# Reading side-chain changes in a minibinder for D-aminoacyl-tRNA deacylase

The starting design is a 91-residue minibinder with four strands and two helices, modelled against bacterial D-aminoacyl-tRNA deacylase.

Target sequence: MKVLMQRVSEAHVDVSGRTVGAIDNGLLLFIGIEKHDDTALVDRMVERIIGYRVFADERGKMNWDVRDAGGALLAISQFTLVADTRKGRRPSFSSAADPVLARPLYEHCVAQLKAHGLPVATGVFAAEMQVSLVNDGPVTFMLEM

Starting design: MKKFEYNPEMRSAEVSVYLGEGLFAFDEGSFKNEKEFNKFLKELLKFLEKLYKEYGEKEPIVQIFFYDKNGQVLMFVQASIEKMIERAKKN

This is the structural model for those sequences.
């Protein structure tokens, strides 16, 4: 499982010209499910995300996680994130789960983030969408498990 | 879908296409200005049209990340290959 995590001052997702999810300050999460992922691995990744100290405290030190900062999460399914993005235009296999197989684990991930009491916005799985953001930083991490 | 709008901070894009049955196709481009961005979109259209001819029955899904010079995501777009082709044609 891989998660591309960006600290944002604003992010939103549009579907067919309508905003269907938006956050102000918080974390934008692009979530990639791999073929061998399970709910236990997803639960551990959720704990890692919510506890990741990437927000400045009152003294400007990176001691706060998203909950300390009062931030929200925008969670986007991105099923090719785990693929090897080597240069090339020919079809190849990857460790990415098929979107149909990835959906339940992505939905479990969103449910677990919400269960920790965080505001969570989403796009629509495997649908048309455009995500726009203002990076707050830059602060970007690829989390892998 | 609106046409692709150029953001002066954009420097590159990564394209991922799920073709079905565990198959993926990838493309990428770098661009420093709007002229090069529009050239990337023309090449993207050719790439997607070729995949649509070969895999269109599987309803491929296209994902595009746009990045700044520091590798930070500025925009993410996802759509069916048909809608992505339609959008790229507007440019």
């Amino acid at each position: 499982m891989k998660v591309l995590m960006q600290r944002v001052s604003e992010a939103h997702v549009d579907v067919s010209g309508r905003t269907v999810g938006a956050i102000d300050n918080g974390l934008l999460l692009f979530i990639g499910i791999e073929k061998h992922d399970d709910t236990a691995l997803v639960d551990r990744m959720v704990e890692r995300i919510i506890g990741y100290r990437v927000f400045a405290d009152e003294r400007g030190k990176m001691n706060w996680d998203v909950r300390d900062a009062g931030g929200a999460l925008l969670a986007i399914s991105q099923f090719t994130l785990v693929a090897d993005t080597r240069k090339g235009r020919r079809p190849s296999f990857s460790s990415a789960a098929d979107p149909v197989l990835a959906r339940p684990l992505y939905e479990h991930c969103v449910a677990q983030l919400k269960a920790h009491g965080l505001p969570v916005a989403t796009g629509v799985f495997a649908a048309e969408m455009q995500v726009s953001l203002v990076n707050d930083g830059p602060v970007t991490f690829m989390l892998e498990m | 879908m609106k046409k692709f709008e150029y953001n002066p901070e954009m420097r590159s894009a990564e394209v991922s296409v799920y073709l079905g049955e565990g198959l993926f196709a990838f493309d990428e481009g770098s661009f420093k200005n709007e002229k090069e961005f529009n050239k990337f979109l023309k090449e993207l259209l050719k790439f997607l049209e070729k995949l649509y001819k070969e895999y269109g029955e599987k309803e491929p899904i296209v994902q595009i990340f746009f990045y700044d010079k520091n590798g930070q995501v500025l925009m993410f777009v996802q759509a069916s290959i048909e809608k992505m082709i339609e959008r790229a044609k507007k440019n």

The binder's strand 4 pairs with the target's backbone at M129 and V131, while strand 2 lies along the target loop containing R89, P91 and S92. Between them, strands 1 and 3 meet target Q78, F79 and T80.

Every structure here, and every gain, loss or tie, is a computational estimate rather than a measurement. Each variant is compared with its parent, the best design up to that point. Residues belong to the binder unless assigned to the target.

## G22W/F26Q/Q63S

Claim: this variant binds better than the starting design. Agree or disagree?

Disagree; it is predicted to bind far worse. In the parent, loop residue G22 skirts target S92, F93 and S94, F26 rests on target A83, and Q63 hydrogen-bonds to target Q78 and T80. The variant cannot be placed reliably, so its contacts are unknown. A bulky tryptophan may strain the loop, and glutamine at 26 gives up an aromatic surface.

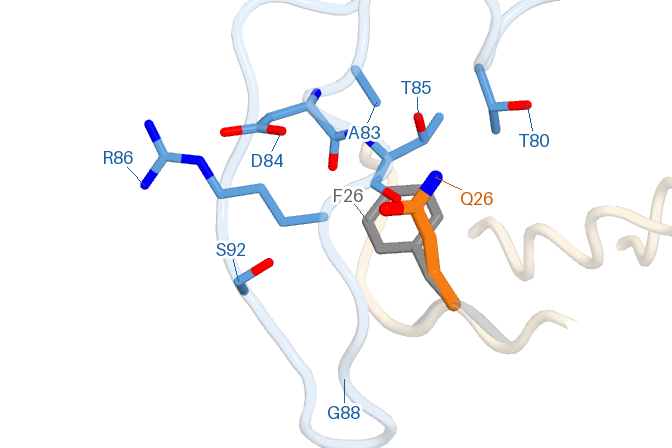
F26Q overlaid on the parent's pose near target T80, A83 and G88, with the old side chain gray, the new one orange and target residues blue. These views use one predicted model apiece and draw its polar contacts as dashes; only those that persist from model to model count as bonds in the text.

## Q63S

Is binding to the target preserved with Q63S alone?

Preserved and greatly improved, according to the prediction. Serine on strand 3 only grazes target Q78 and T80, where glutamine made hydrogen bonds. Meanwhile F76 trades target I76 for M129. The contacts do not readily explain the gain, though a shorter side chain may relieve crowding near target T80. The previous failure now points toward G22W or F26Q. Q63S becomes the parent.

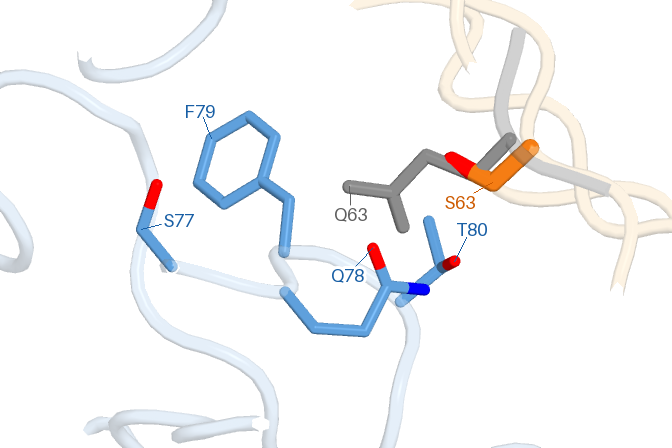
Q63S beside target Q78, F79 and T80.

## M1D/F26M/F65L

How does M1D/F26M/F65L change binding?

It sharply erodes predicted binding, leaving no trustworthy pose. In the parent, M1 lies against target E128, F26 meets target A83, and F65 sits among target L4, F30 and Q78. Aspartate could repel that glutamate, and the other changes each remove a ring from the interface, but their effects cannot be separated.

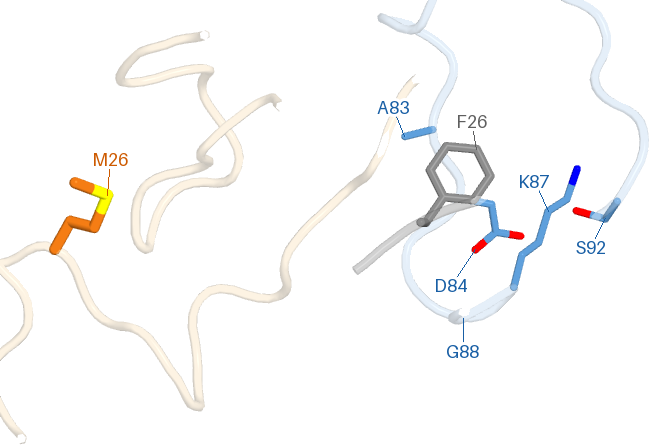
F26M overlaid on the parent's pose near target A83, G88 and S92.

## S63Q/Y67F/M75K

Is this variant worth synthesizing if the goal is tighter binding?

No, it is expected to bind far worse, and its placement is uncertain. S63Q undoes the earlier gain, while Y67 has no lasting contact to lose. M75K puts a charge on strand 4, where methionine leans against target Q130. Either the restored glutamine or the lysine could plausibly contribute.

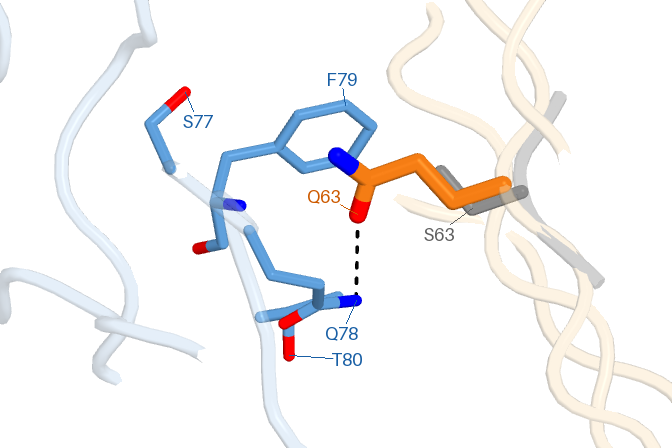
S63Q beside target Q78, F79 and T80.

## E21Q/M75V/K83Q

Is E21Q/M75V/K83Q bad news for binding?

Yes, predicted binding suffers badly, and no dependable complex emerges. Loop residue E21 only brushes target F93, so the other changes are likelier suspects. Valine may be too short to replace M75 against target Q130, and a neutral glutamine in helix 2 cannot keep K83's salt bridge to target E128.

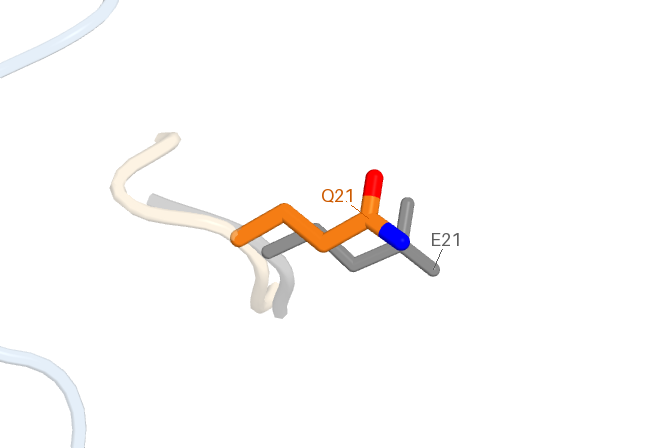
E21Q overlaid on the parent's pose, with no target residue near enough to draw.

## A25V/F65Y/F76L

Does A25V/F65Y/F76L make a better or a worse binder?

A much worse one, by prediction, with no reliable pose. A25 is peripheral, but the parent's F65 and F76 both contact target F30 and Q78, and F76 also reaches target M129 and V131. Adding a hydroxyl to one ring while replacing the other with leucine may spoil this largely nonpolar cluster.

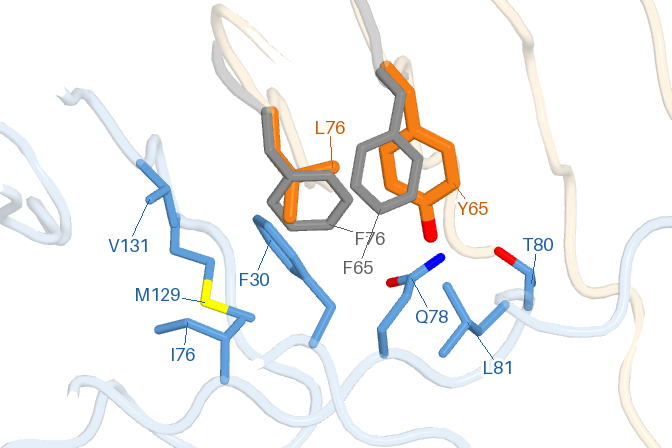
F76L and F65Y overlaid on the parent's pose near target F30, Q78, M129 and V131.

## E14R/L74M/M75F

Claim: this variant binds better than its parent. Agree or disagree?

Agree; it is predicted to bind better. On strand 1, arginine settles against target T85, which glutamate hardly reached. On strand 4, F75 keeps the contact with target Q130 and adds V131, while position 74 remains at the fringe of target L133. Longer reach and a broader nonpolar surface may both help, although no change is tested alone. All three carry forward.

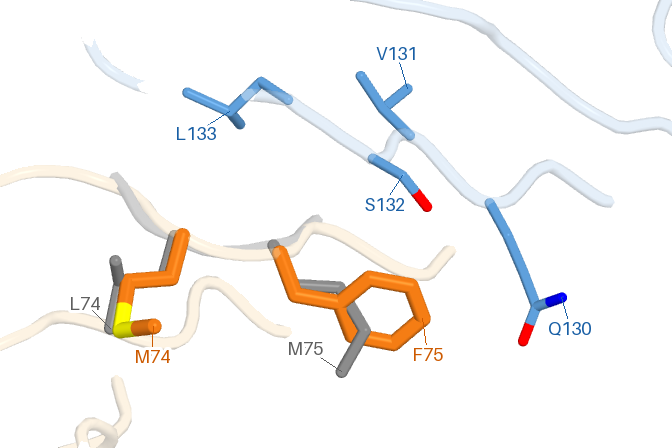
M75F and L74M alongside target Q130, V131, S132 and L133.

## S16G/S63Q/F75M

Is binding preserved in the S16G/S63Q/F75M variant?

Preserved and improved, the prediction says. Glycine on strand 1 gives up S16's hydrogen bond to target T80. The restored Q63 lies along target Q78, F79 and T80, hydrogen-bonding to the backbone of the latter two. R14 leaves target T85 for the backbone of target T80, and M75 retains only target Q130.

One reading is that S16 and Q63 compete for space, so shrinking either helps. That would fit glutamine faring poorly alongside S16 and well here, but it remains an inference. This variant becomes the parent.

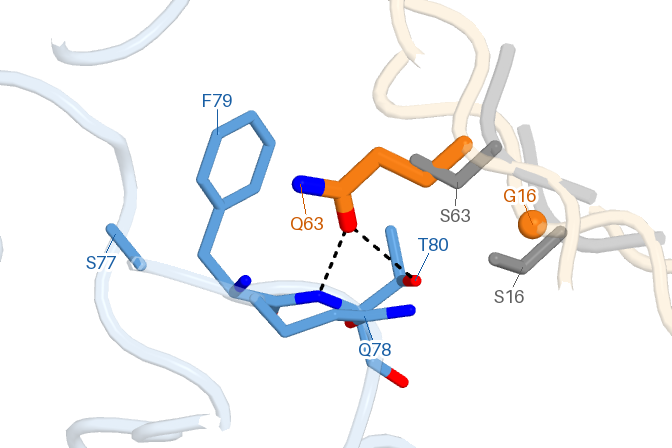
S63Q and S16G beside target Q78, F79 and T80.

## M74F

What does M74F do to binding?

It leaves predicted binding about as it is. Methionine makes only glancing contact with target V131, S132 and L133. With phenylalanine, a backbone hydrogen bond to target L133 appears, but brings no clear benefit. The position seems to accept either large nonpolar residue, and the parent keeps M74.

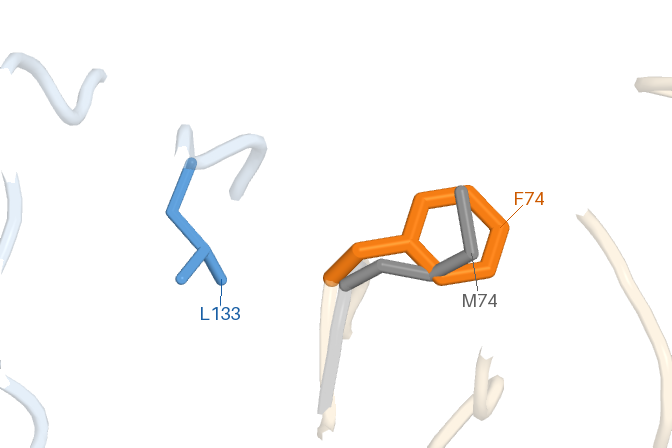
M74F next to target L133.

## F24W/A25K/F65M

For tighter binding, is F24W/A25K/F65M worth making?

No, it is expected to bind worse. On strand 2, W24 gains target F79 but loses F24's contacts with target T80 and A83 and its backbone bond to target S92. K25 hardly engages target R89, a like charge, and M65 no longer reaches target L4. The larger ring may push strand 2 out of place, though the other changes could share the blame.

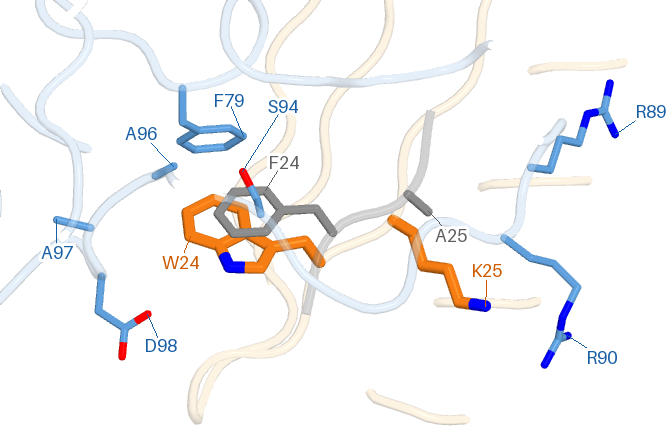
F24W and A25K near target F79, R89, S94 and A96.

## G16A/L23V/F65Y

Does G16A/L23V/F65Y spell trouble for binding?

Yes, predicted binding falls steeply. A16 presses against target F79 and T80, where glycine left room. V23 exchanges target S92 for P91, and Y65 exchanges target L4 for T80 and L81. R14 loses its hydrogen bond to target T80, and F26 loses touch with that threonine too. The methyl and hydroxyl may overfill this region, so new contacts need not mean a better fit.

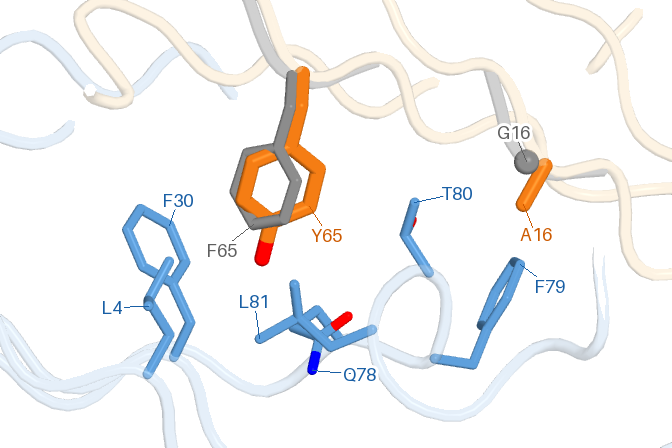
F65Y and G16A near target L4, F79, T80 and L81.

## L23P/Y55W/M74K

Would you judge this variant a better or a worse binder?

A far worse binder, as modelled. P23 meets target P91 instead of S92 and F93, W55 in helix 1 loosens tyrosine's contact with target P91, and K74 stays peripheral. F26 also loses its backbone bond to target R89. Proline lacks an amide hydrogen and fits strands poorly, so distortion of strand 2 is a plausible cause.

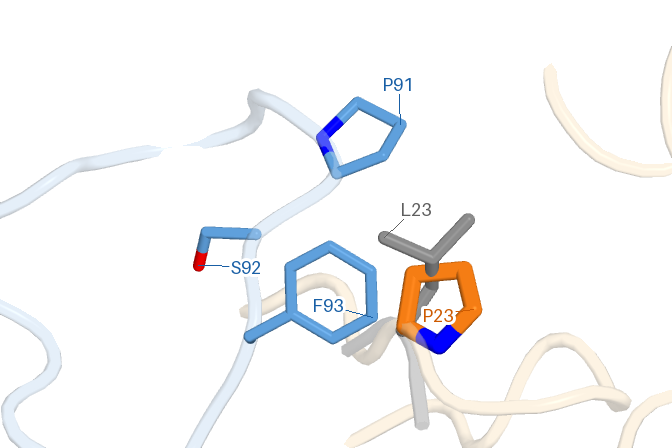
L23P near target P91, S92 and F93.

## Y18F/L23I/M75D

Claim: Y18F/L23I/M75D improves on the parent. Agree or disagree?

Disagree; predicted binding is far weaker, and the pose is unresolved. Y18F removes a hydroxyl from a ring lying against target F79, D98 and P99, and L23I reshapes the side chain facing target S92 and F93. M75D is chemically the most drastic, putting a short, charged group against target Q130, but it is not shown to be the cause.

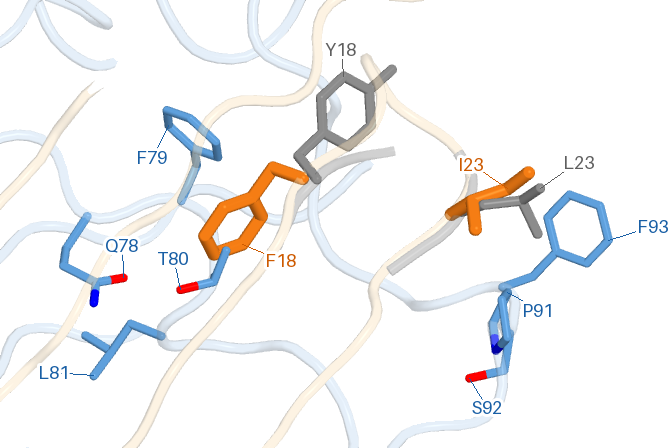
Y18F and L23I overlaid on the parent's pose near target F79, P91, S92 and F93.

## G22N/L23A/Y55S

Is binding preserved with G22N/L23A/Y55S?

Yes, it is predicted to be essentially preserved. A23 loses leucine's contacts with target S92 and F93, S55 lets go of target P91, and N22 sits loosely near target K35 and D98. New contacts from R14 and F65 to target T80, and from F26 to target S94, may compensate. The large side chains at 23 and 55 appear dispensable in this combination. The parent is retained.

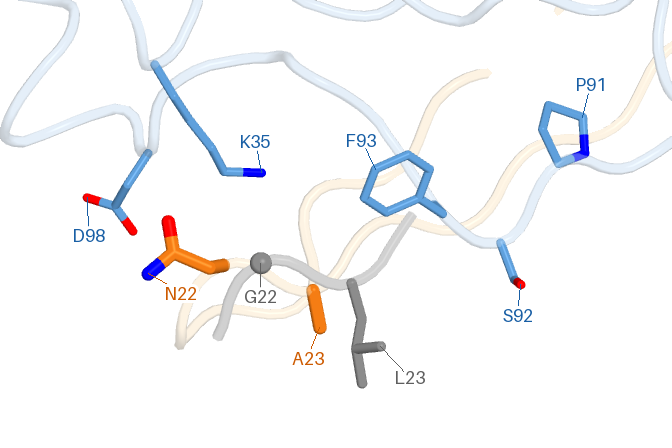
G22N and L23A with target K35, P91, S92, F93 and D98.

## D27F

How does D27F affect binding?

It severely erodes predicted binding. Aspartate on strand 2 forms a salt bridge with target R89, whereas phenylalanine finds no stable partner. Contacts from L19 to target P91 and from L23 to target S92 disappear too, as does R14's hydrogen bond. This single change suggests that the charge pair helps hold the binder against the target loop.

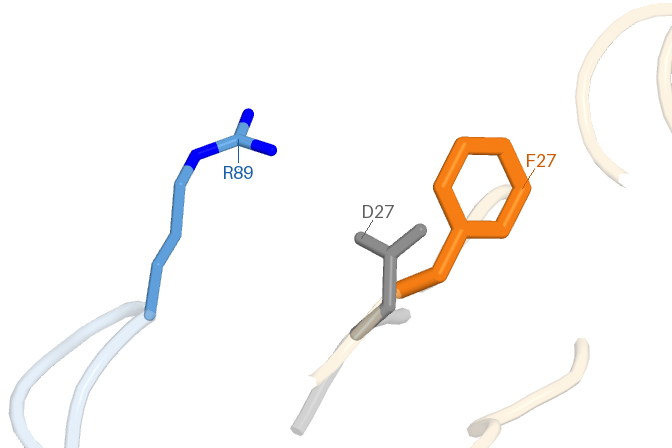
D27F beside target R89.

## V73Y

Is V73Y a good candidate to synthesize for tighter binding?

No, it is expected to bind far worse. Valine, in the loop before strand 4, nestles against target F30 while backbone hydrogen bonds link it to target Q6 and N135. Tyrosine loses all of this and contacts target L4, which F65 no longer reaches. The ring is probably too large for the space.

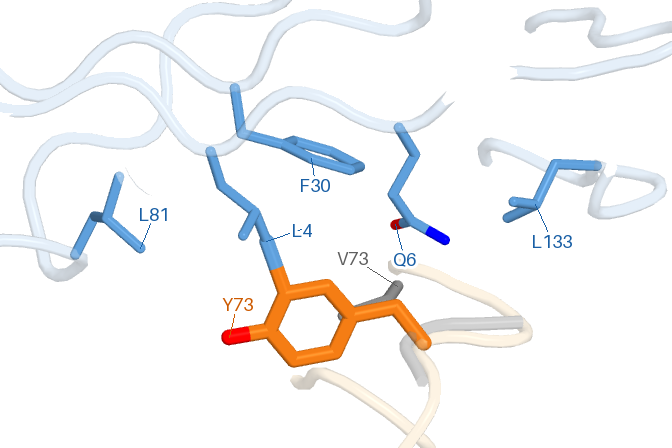
V73Y among target L4, Q6, F30 and L133.

## L19Q

Is L19Q bad news for binding?

Yes, predicted binding suffers. Leucine on strand 1 rests against target P91, but glutamine makes no persistent contact. L23 also separates from target S92 and F93, and R14 loses its hydrogen bond. A polar amide is probably a poor match for proline's nonpolar ring.

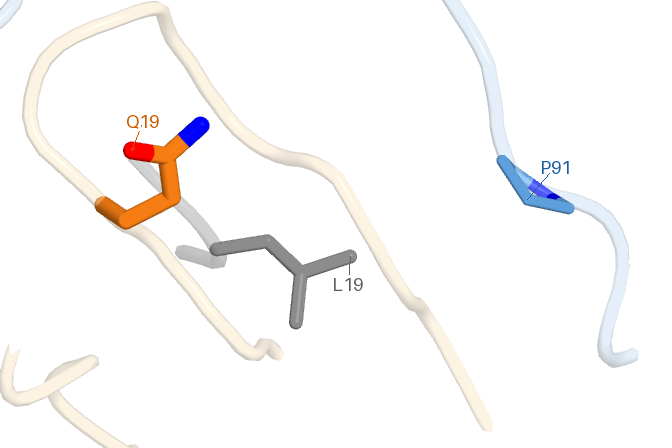
L19Q beside target P91.

## What the target favors

The best design overall is the S16G/S63Q/F75M variant, predicted to bind far better than the start and modelled with a confident interface. Because positions 63 and 75 return to their original residues, its net changes are E14R/S16G/L74M.

Final design: MKKFEYNPEMRSARVGVYLGEGLFAFDEGSFKNEKEFNKFLKELLKFLEKLYKEYGEKEPIVQIFFYDKNGQVMMFVQASIEKMIERAKKN

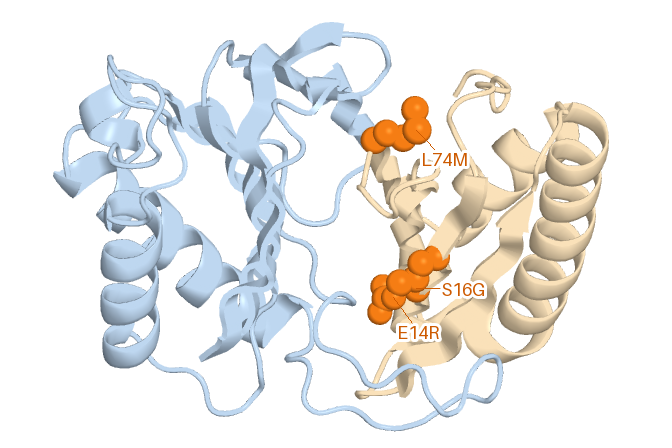
The final complex, with the target pale blue, the binder pale orange and side chains that differ from the start shown as orange spheres.

Around target T80, the predictions favor hydrogen bonding with room to spare: R14 and Q63, paired with glycine at 16. When 16 is serine, a small residue at 63 fares better.

Single changes give the clearest support for an acidic residue at 27 facing target R89, a compact nonpolar one at 73 beside target F30, and a nonpolar one at 19 against target P91. Grouped changes more tentatively favor phenylalanine at 24, 26, 65 and 76, methionine or phenylalanine at 75, and K83 opposite target E128. Position 74 accepts methionine or phenylalanine, and 23 and 55 can shrink, at least alongside G22N.

The predictions argue for keeping the backbone pairing of strands 2 and 4 with the target. They disfavor losing the salt bridge at 27, adding bulk at 73 or making 19 polar and, less certainly, proline in strand 2, a charge at 75 and crowding near target T80.